# A helical minibinder against a Bacillota nitrogen fixation protein

Target, a nitrogen fixation protein from Bacillota (possibly one domain of it): MNLSALYQQVILDHYKKPRNKGAVERAVLKKHLHNPTCGDDIEVQVSLGEDGRIDDVKWNGRGCSISMASASMMSVALKGKTLAEAQELMQSFYRMIQGEQGNYKALGEIQALSGVSKFPVRIKCATLAWHCLEEGIREYEGGDANG

Starting binder, 87 residues: SFELVRALPDRVYDVRDELVDRILDRAREMREEGASDEAVNEMLMRFIDLSSDYHILLMAAAKRGDREEFERLRDEFRRRFEEIYNQ

Predicted structure:
């Protein structure tokens, strides 16, 4: 079965039944961003396990259906990954959403968002949660002795 | 006594949530009637496109406090939704 035949259903499923919405008890990464164009507002919180892998990801906020579905999909995909693996997934997502050709199978259900690349405003909606992650990782790593 | 008036930004989500429920019910109905996955996906794509456009318009009106424009846009959104729904 071609996954593209079900993409729009996947987006609405994540919007209607958001995964991992909430707060993390011991977040090491916490970032809140606002999209002034449409008023989308997302906060992402991440905890790491003792092995340095992402133990939990929670998010909260309000926004268009695309931004909410994107946050939900991201939260599912990040669990168990190292921060380096999360950054690789994030860069793959950015390439896909900007319309670059490539192999995006590692993104799984996130591939449902590929069609938004035609619309700059929708790209901003789709990427807001990922920008929270990007900035959160930068701040977490930049908080080291030289950071 | 009188009812509490919901803030206009909250109403953006009320309209959207109602219409999401309706389009998902319609998608289930179409599948039961034998519609292809492609046909259902195309309808849902049109709804998501429409909903994304009107989220921006409604939220802008809501943040300006422009109740008349908000209601005009909401009614327009519902009308265009019905065109997708009744295909």
């Amino acid at each position: 079965m071609n996954l593209s035949a079900l993409y729009q259903q996947v987006i609405l499923d994540h919007y209607k039944k958001p995964r991992n919405k909430g707060a993390v008890e011991r977040a090491v990464l916490k970032k809140h961003l606002h999209n002034p164009t449409c008023g989308d507002d997302i906060e992402v919180q991440v905890s790491l396990g003792e092995d340095g892998r992402i133990d939990d990801v929670k998010w909260n906020g309000r926004g268009c259906s695309i931004s909410m579905a994107s946050a939900s999909m991201m939260s599912v995909a990040l669990k168990g990954k190292t921060l380096a693996e999360a950054q690789e997934l994030m860069q793959s997502f950015y390439r896909m959403i900007q319309g670059e050709q490539g192999n995006y199978k590692a993104l799984g259900e996130i591939q449902a968002l590929s069609g938004v690349s035609k619309f700059p405003v929708r790209i901003k909606c789709a990427t807001l949660a990922w920008h929270c992650l990007e900035e959160g990782i930068r701040e977490y790593e930049g908080g080291d002795a030289n950071g | 006594s009188f009812e509490l008036v919901r803030a206009l930004p909250d109403r953006v989500y009320d309209v959207r949530d109602e219409l999401v429920d309706r389009i998902l019910d319609r998608a289930r109905e179409m599948r039961e009637e034998g519609a292809s996955d492609e046909a259902v996906n195309e309808m849902l794509m049109r709804f998501i496109d429409l909903s994304s456009d009107y989220h921006i318009l409604l939220m802008a009106a809501a943040k300006r406090g422009d109740r008349e424009e908000f209601e005009r846009l909401r009614d327009e959104f519902r009308r265009r939704f019905e065109e997708i729904y009744n295909q």

The site included a helical stretch of the target bearing Gln8, Gln9, Leu12, Tyr15 and Lys16, a patch running from Arg62 to Ile66, and Arg122 on another helix. The binder met it with helices 1 and 2. All structures and binding outcomes here were predicted by computation, and none was measured. Each variant carried mutations in the binder and was compared with the template, the best design up to that point.

## Contacts along the two binder helices

The first variant, L24S, replaced a helix 1 leucine that lay against the target's Gln9 and Leu12. The modelled interaction was essentially unchanged, and the template was kept. Ser24 touched the target's Lys16 instead, while binder Glu38 settled against target Ala5. These new contacts may have offset the lost packing.

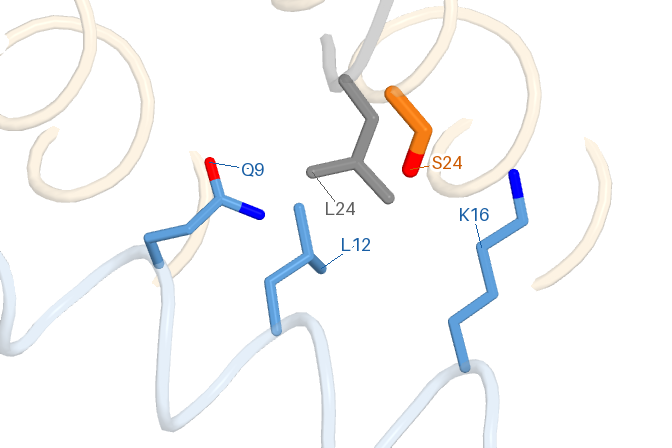
L24S near target Gln9, Leu12 and Lys16, with the old side chain in gray, the new one in orange and target residues in blue. Here and below, any dashes link polar atoms that lie close in one sampled model; the text follows the consensus of the predictions, so the two can differ.

On helix 2, H55D changed a histidine that rested on the target's Gly63 and Cys64. This variant was expected to be a stronger binder and became the template. Asp55 retained only the Cys64 contact, so the contacts alone did not explain the gain. A small acidic side chain may suit a site flanked by target arginines.

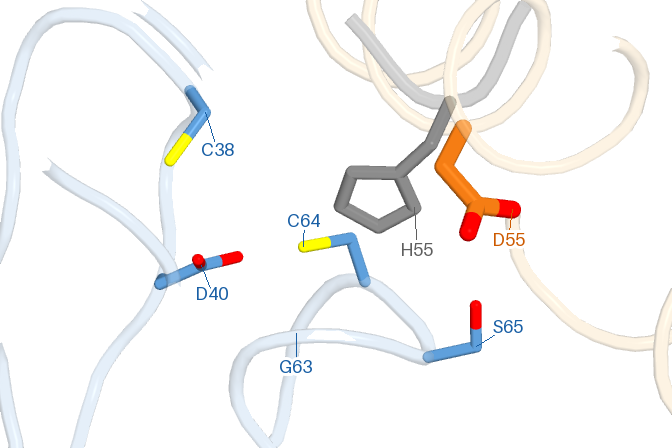
H55D with target Cys38, Asp40, Gly63, Cys64 and Ser65.

R16H, R31N and E38Q came together. Binder Arg16 had packed and hydrogen-bonded with target Tyr15 and bonded to the Gly63 backbone. Binder Arg31 had hydrogen-bonded to target Gln9, and Glu38 had grazed target Asn2 and Ala5. The modelled interaction got much weaker. His16 and Asn31 only brushed Tyr15 and Gln9, respectively, and Gln38 had no stable partner, although binder Asp37 met target Ala5. The shorter replacements for the arginines probably could not reach far enough to bond.

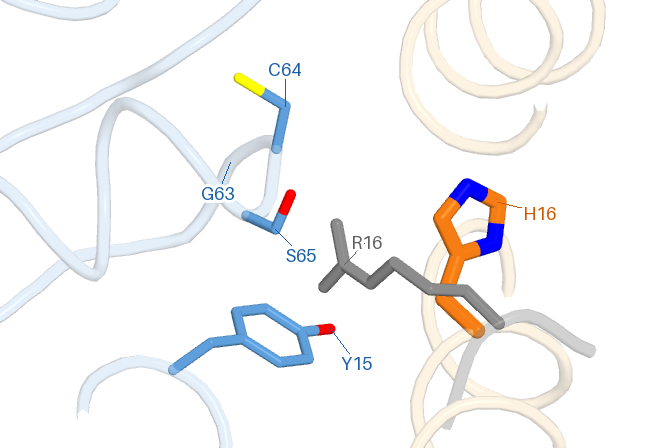
R16H with target Tyr15, Gly63, Cys64 and Ser65.

The next variant combined P9I, Y13F and D21S. In the template, the Pro9 backbone hydrogen-bonded to target Arg62, Tyr13 lay on target Arg62 and Gly63, and Asp21 formed a salt bridge with target Lys16. A far weaker binder was predicted. Ile9 made no lasting contact, Phe13 kept only Arg62, and Ser21 offered Lys16 a hydrogen bond without a charge. Binder Asp17 and Asn41 also let go of target Tyr15 and Gln8, respectively, suggesting a widespread loosening that no single mutation could be blamed for.

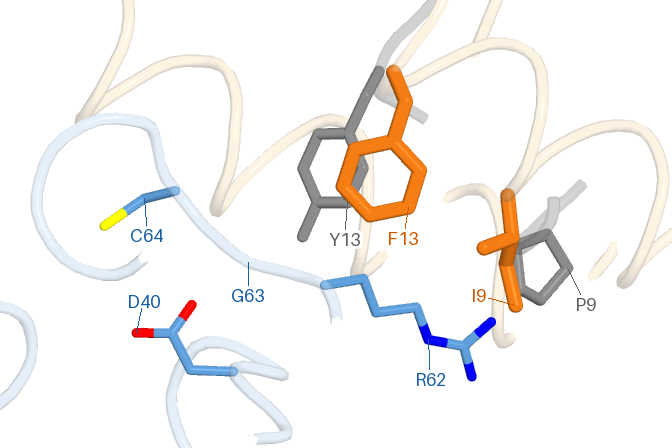
Y13F and P9I with target Asp40, Arg62, Gly63 and Cys64.

R16Q, N41D and D49I spanned both helices. Binder Arg16 had engaged target Tyr15 and Gly63. Asn41 had packed on target Ala5 and Gln8 and bonded to the backbone at Ser4 and Gln8, while Asp49 had paired with target Arg122. The modelled interaction got stronger, and all three mutations entered the template.

Gln16 preserved the Tyr15 contacts, touched target Cys64 and bonded to the backbone of target Ser65. Asp41 kept the interactions of asparagine except the Ser4 bond. Ile49 traded the salt bridge for packing on target Phe119, and binder Ser52 gained a hydrogen bond to Arg122. Covering an aromatic ring with a hydrophobic side chain plausibly helped, but the individual contributions were not separated.

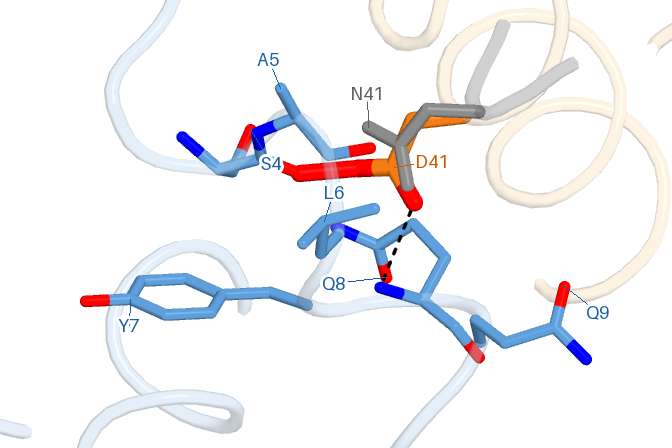
N41D beside the target stretch from Ser4 to Gln9.

## The surface around target Gln8, Leu12 and Tyr15

L24A shortened the binder leucine that now packed on target Leu12 alone. The variant was expected to be a much weaker binder. Ala24 had no steady contact, and binder Gln16 lost its bond to target Ser65. Serine had been tolerated here in an earlier template, so leucine was not indispensable. Perhaps the position needed some contact, which serine found at target Lys16 and alanine did not find.

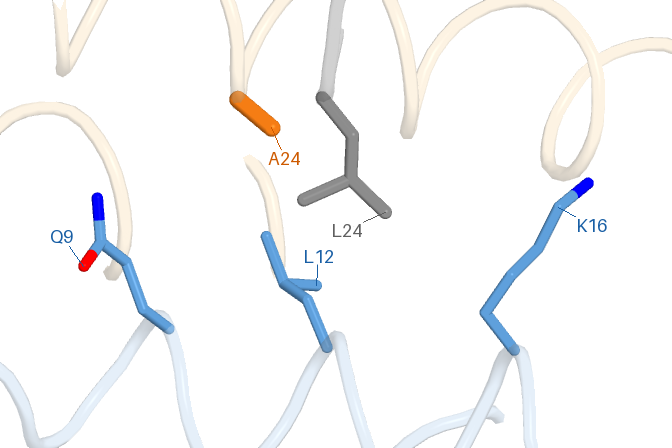
L24A with target Gln9, Leu12 and Lys16.

D41K, F47Y and D55P all fell on helix 2. Asp41 had contacted target Ala5 and Gln8, Phe47 had rested on target Leu12, and Asp55 on target Cys64. Together, the mutations greatly weakened the modelled interaction. Lys41 still touched Gln8 but lost Ala5 and the backbone hydrogen bond, Tyr47 stayed on Leu12, and Pro55 disengaged. Either the charge reversal or a proline straining the helix could have been responsible.

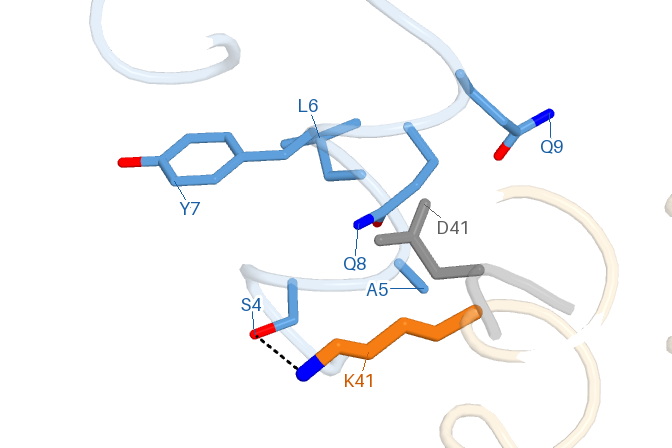
D41K alongside target residues Ser4 through Gln9.

L44M exchanged the binder leucine lying across target Gln8 and Gln9 for methionine. The modelled interaction got weaker. Met44 packed on the same glutamines, so its partners gave no clear explanation. The branched, less flexible leucine may simply have fitted this surface better.

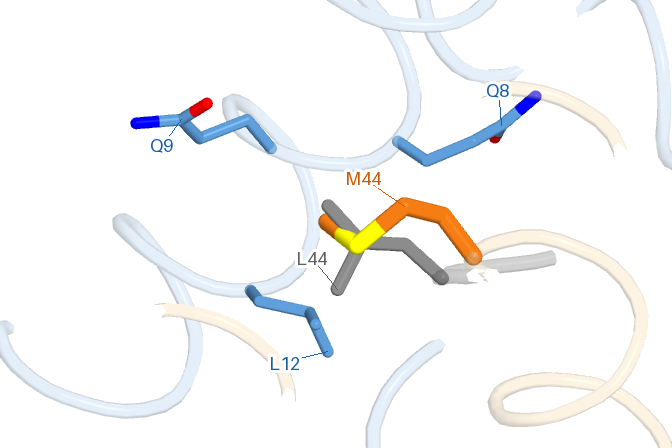
L44M with target Gln8, Gln9 and Leu12.

With D17Q, the change fell on a binder aspartate that packed against target Tyr15 and hydrogen-bonded to it. This variant was expected to bind more weakly. Gln17 held no stable contact with the target. A short carboxylate was probably better placed to accept a hydrogen bond from the tyrosine hydroxyl than a longer, neutral amide.

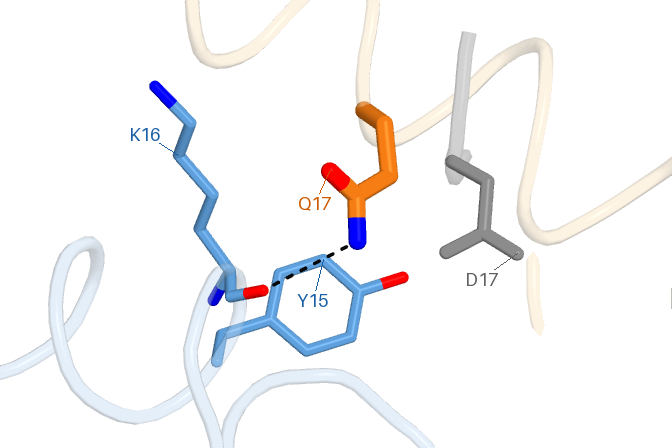
D17Q with target Tyr15 and Lys16.

E38G was paired with I48N. Binder Glu38 had only skimmed target Asn2 and Ala5, whereas Ile48 had nestled among target Gln8, Ile11, Leu12 and Ile66. The predicted result was a much weaker binder. Asn48 hydrogen-bonded to Gln8 and still touched Leu12 but lost both isoleucines, and Gly38 just grazed Ala5. A polar amide in this hydrophobic patch was the likely cost, though glycine could also have destabilized the helix.

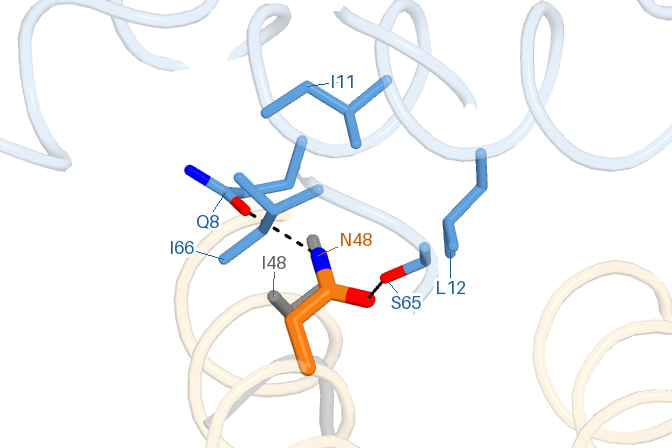
I48N with target Gln8, Ile11, Leu12, Ser65 and Ile66.

## Target Arg62 and the margins of the site

E38D and K63E altered two peripheral binder residues: Glu38, lightly touching target Asn2 and Ala5, and Lys63, lightly touching target His34, Pro36 and Gly39. The modelled interaction weakened. Asp38 had no steady partner, while Glu63 formed a salt bridge with target Arg62. The new ion pair did not secure a gain, perhaps because exposed charges already interact well with water.

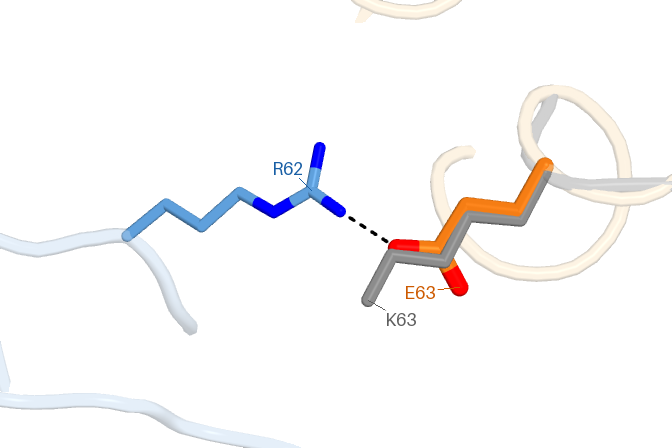
K63E near target Arg62, with the old binder laid onto the new pose.

Y13M, D21S and R31H changed helix 1, where Tyr13 had covered target Arg62 and Gly63, Asp21 had paired with target Lys16, and Arg31 had bonded to target Gln9. This combination was expected to be a far weaker binder. Met13 moved to target Tyr15, Ser21 made only a hydrogen bond to Lys16, and His31 scarcely reached Gln9. Arg62 lost its salt bridge to binder Asp10 and met binder Asp55 and Met59 instead. That rearrangement apparently did not make up for the diminished helix 1 contacts.

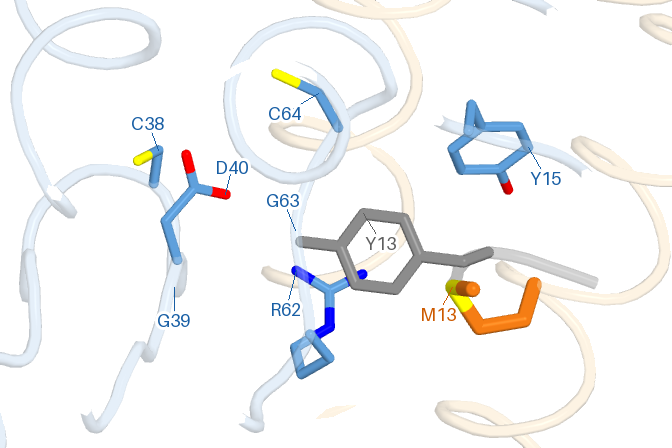
Y13M with target Tyr15, Cys38 to Asp40, and Arg62 to Cys64.

D37W put a large aromatic residue in place of a binder aspartate that just brushed target Ala5 and Leu6. The modelled interaction became weaker. Trp37 did pack on both residues, but binder Arg31 lost its hydrogen bond to target Gln9. The bulky ring may have disturbed neighbouring contacts that were worth more than it added.

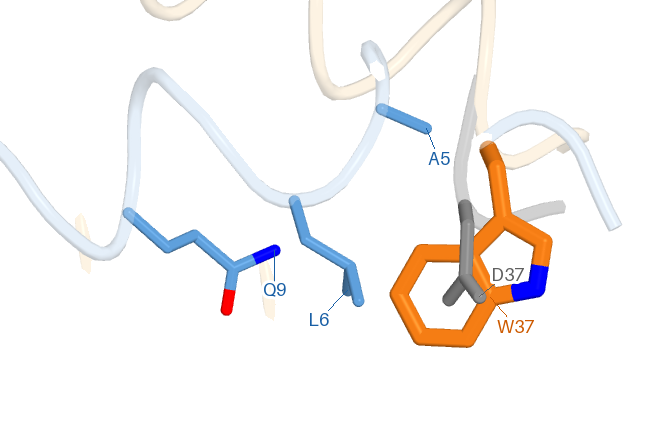
D37W with target Ala5, Leu6 and Gln9.

## Polar contacts from target Tyr15 to Arg122

D10H, Q16A and D37S were made together. Binder Asp10 had formed a salt bridge with target Arg62, Gln16 had linked target Tyr15, Cys64 and Ser65, and Asp37 had grazed target Ala5 and Leu6. The modelled interaction got far weaker. His10 hardly touched Arg62, Ala16 kept only packing on Tyr15, and Ser37 remained marginal. Losing the ion pair and the glutamine's hydrogen bonds at once was the probable cause.

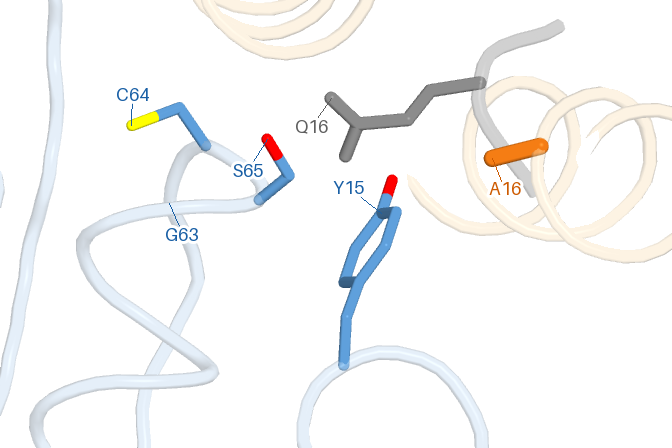
Q16A with target Tyr15, Gly63, Cys64 and Ser65.

D17A and D21I replaced the binder aspartates that engaged target Tyr15 and Lys16, respectively. The variant was expected to be a much weaker binder. It could not be placed on the target with confidence, so its contacts were unknown. Presumably, nonpolar side chains left the tyrosine hydroxyl and the lysine charge without suitable partners.

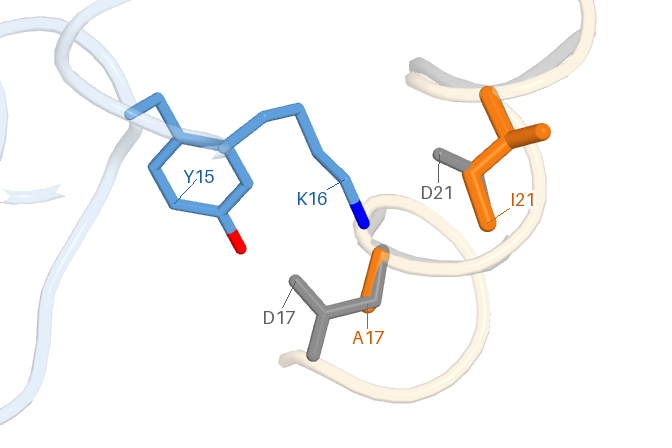
D17A and D21I near target Tyr15 and Lys16, with the variant laid onto the earlier design's pose.

R28E and K63E reversed two charges on the binder. Arg28 had no regular target contact, and Lys63 lay at the fringe of target His34, Pro36 and Gly39. A weaker binder was predicted. Glu28 stayed out of contact and Glu63 only grazed target Arg62, which explained little. Both variants containing K63E lost ground, making it a suspect, although it was never tested alone.

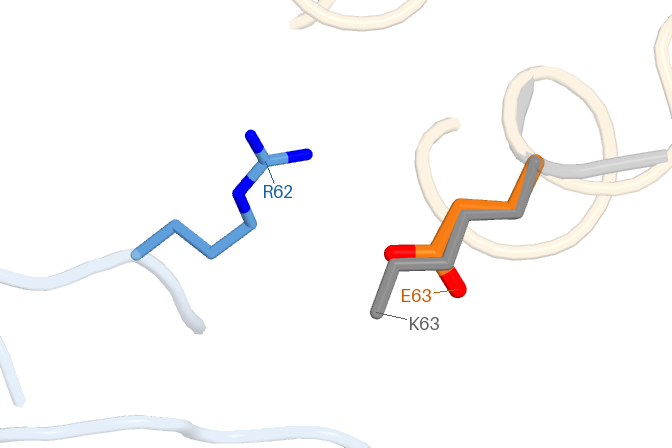
K63E and target Arg62, shown with the old binder superimposed on the new pose.

P9K and S52A changed a binder proline that lightly touched target Arg62 and a serine that packed and hydrogen-bonded with target Arg122. The modelled interaction got stronger, and both mutations joined the template. Lys9 made no steady contact, and Ala52 kept the packing without the hydrogen bond. The bond from binder Gln16 to target Ser65 also disappeared, so the contacts did not account for the gain. Both new residues favor helices more than the old ones, which may have steadied the binder.

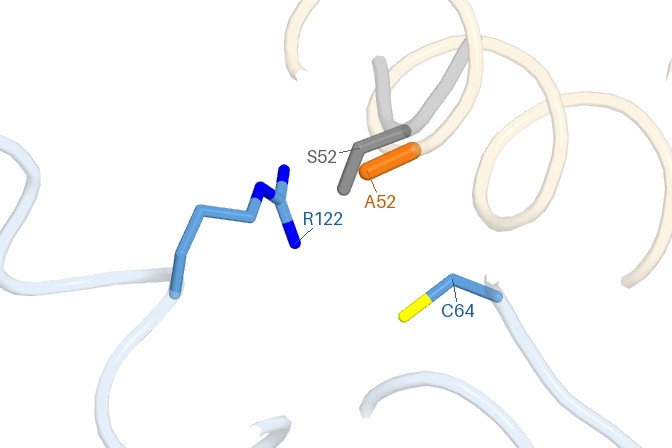
S52A with target Cys64 and Arg122.

## What the target wants from a binder

The best design carried P9K, R16Q, N41D, D49I, S52A and H55D. It was expected to be a far stronger binder than the starting design, and its interface was predicted with confidence.

Final sequence: SFELVRALKDRVYDVQDELVDRILDRAREMREEGASDEAVDEMLMRFIILSADYDILLMAAAKRGDREEFERLRDEFRRRFEEIYNQ

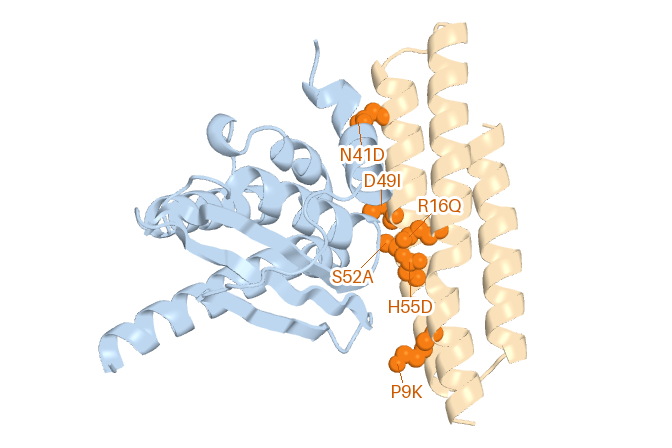
The whole final complex, with the target in pale blue, the binder in pale orange and side chains that differ from the start as orange spheres.

The predictions favored a hydrophobic centre, with binder Ile48 against target Ile11, Leu12 and Ile66, and Leu44 across target Gln8 and Gln9. Binder Val20, Leu24 and Phe47 covered Leu12, while Met45 and Ile49 reached target Phe119.

Around that centre they favored well-placed polar groups: binder Gln16 and Asp17 at target Tyr15, Asp21 at target Lys16, Arg31 at target Gln9, and Asp41 at target Gln8. The far end suited binder Tyr13 over target Arg62 and Gly63, with small side chains nearby, Asp55 at target Cys64 and Ala52 at target Arg122. Support was most direct at binder positions 17, 24, 37, 44 and 55, which were mutated singly.

The predictions argued against alanine at binder position 24, methionine at 44, tryptophan at 37 and loss of the aspartate at 17. Combined mutations also cast doubt on a polar residue at 48, proline at 55, glutamate at 63 and an uncharged residue at 21. An added salt bridge or extra packing at the margin did not by itself signal stronger predicted binding.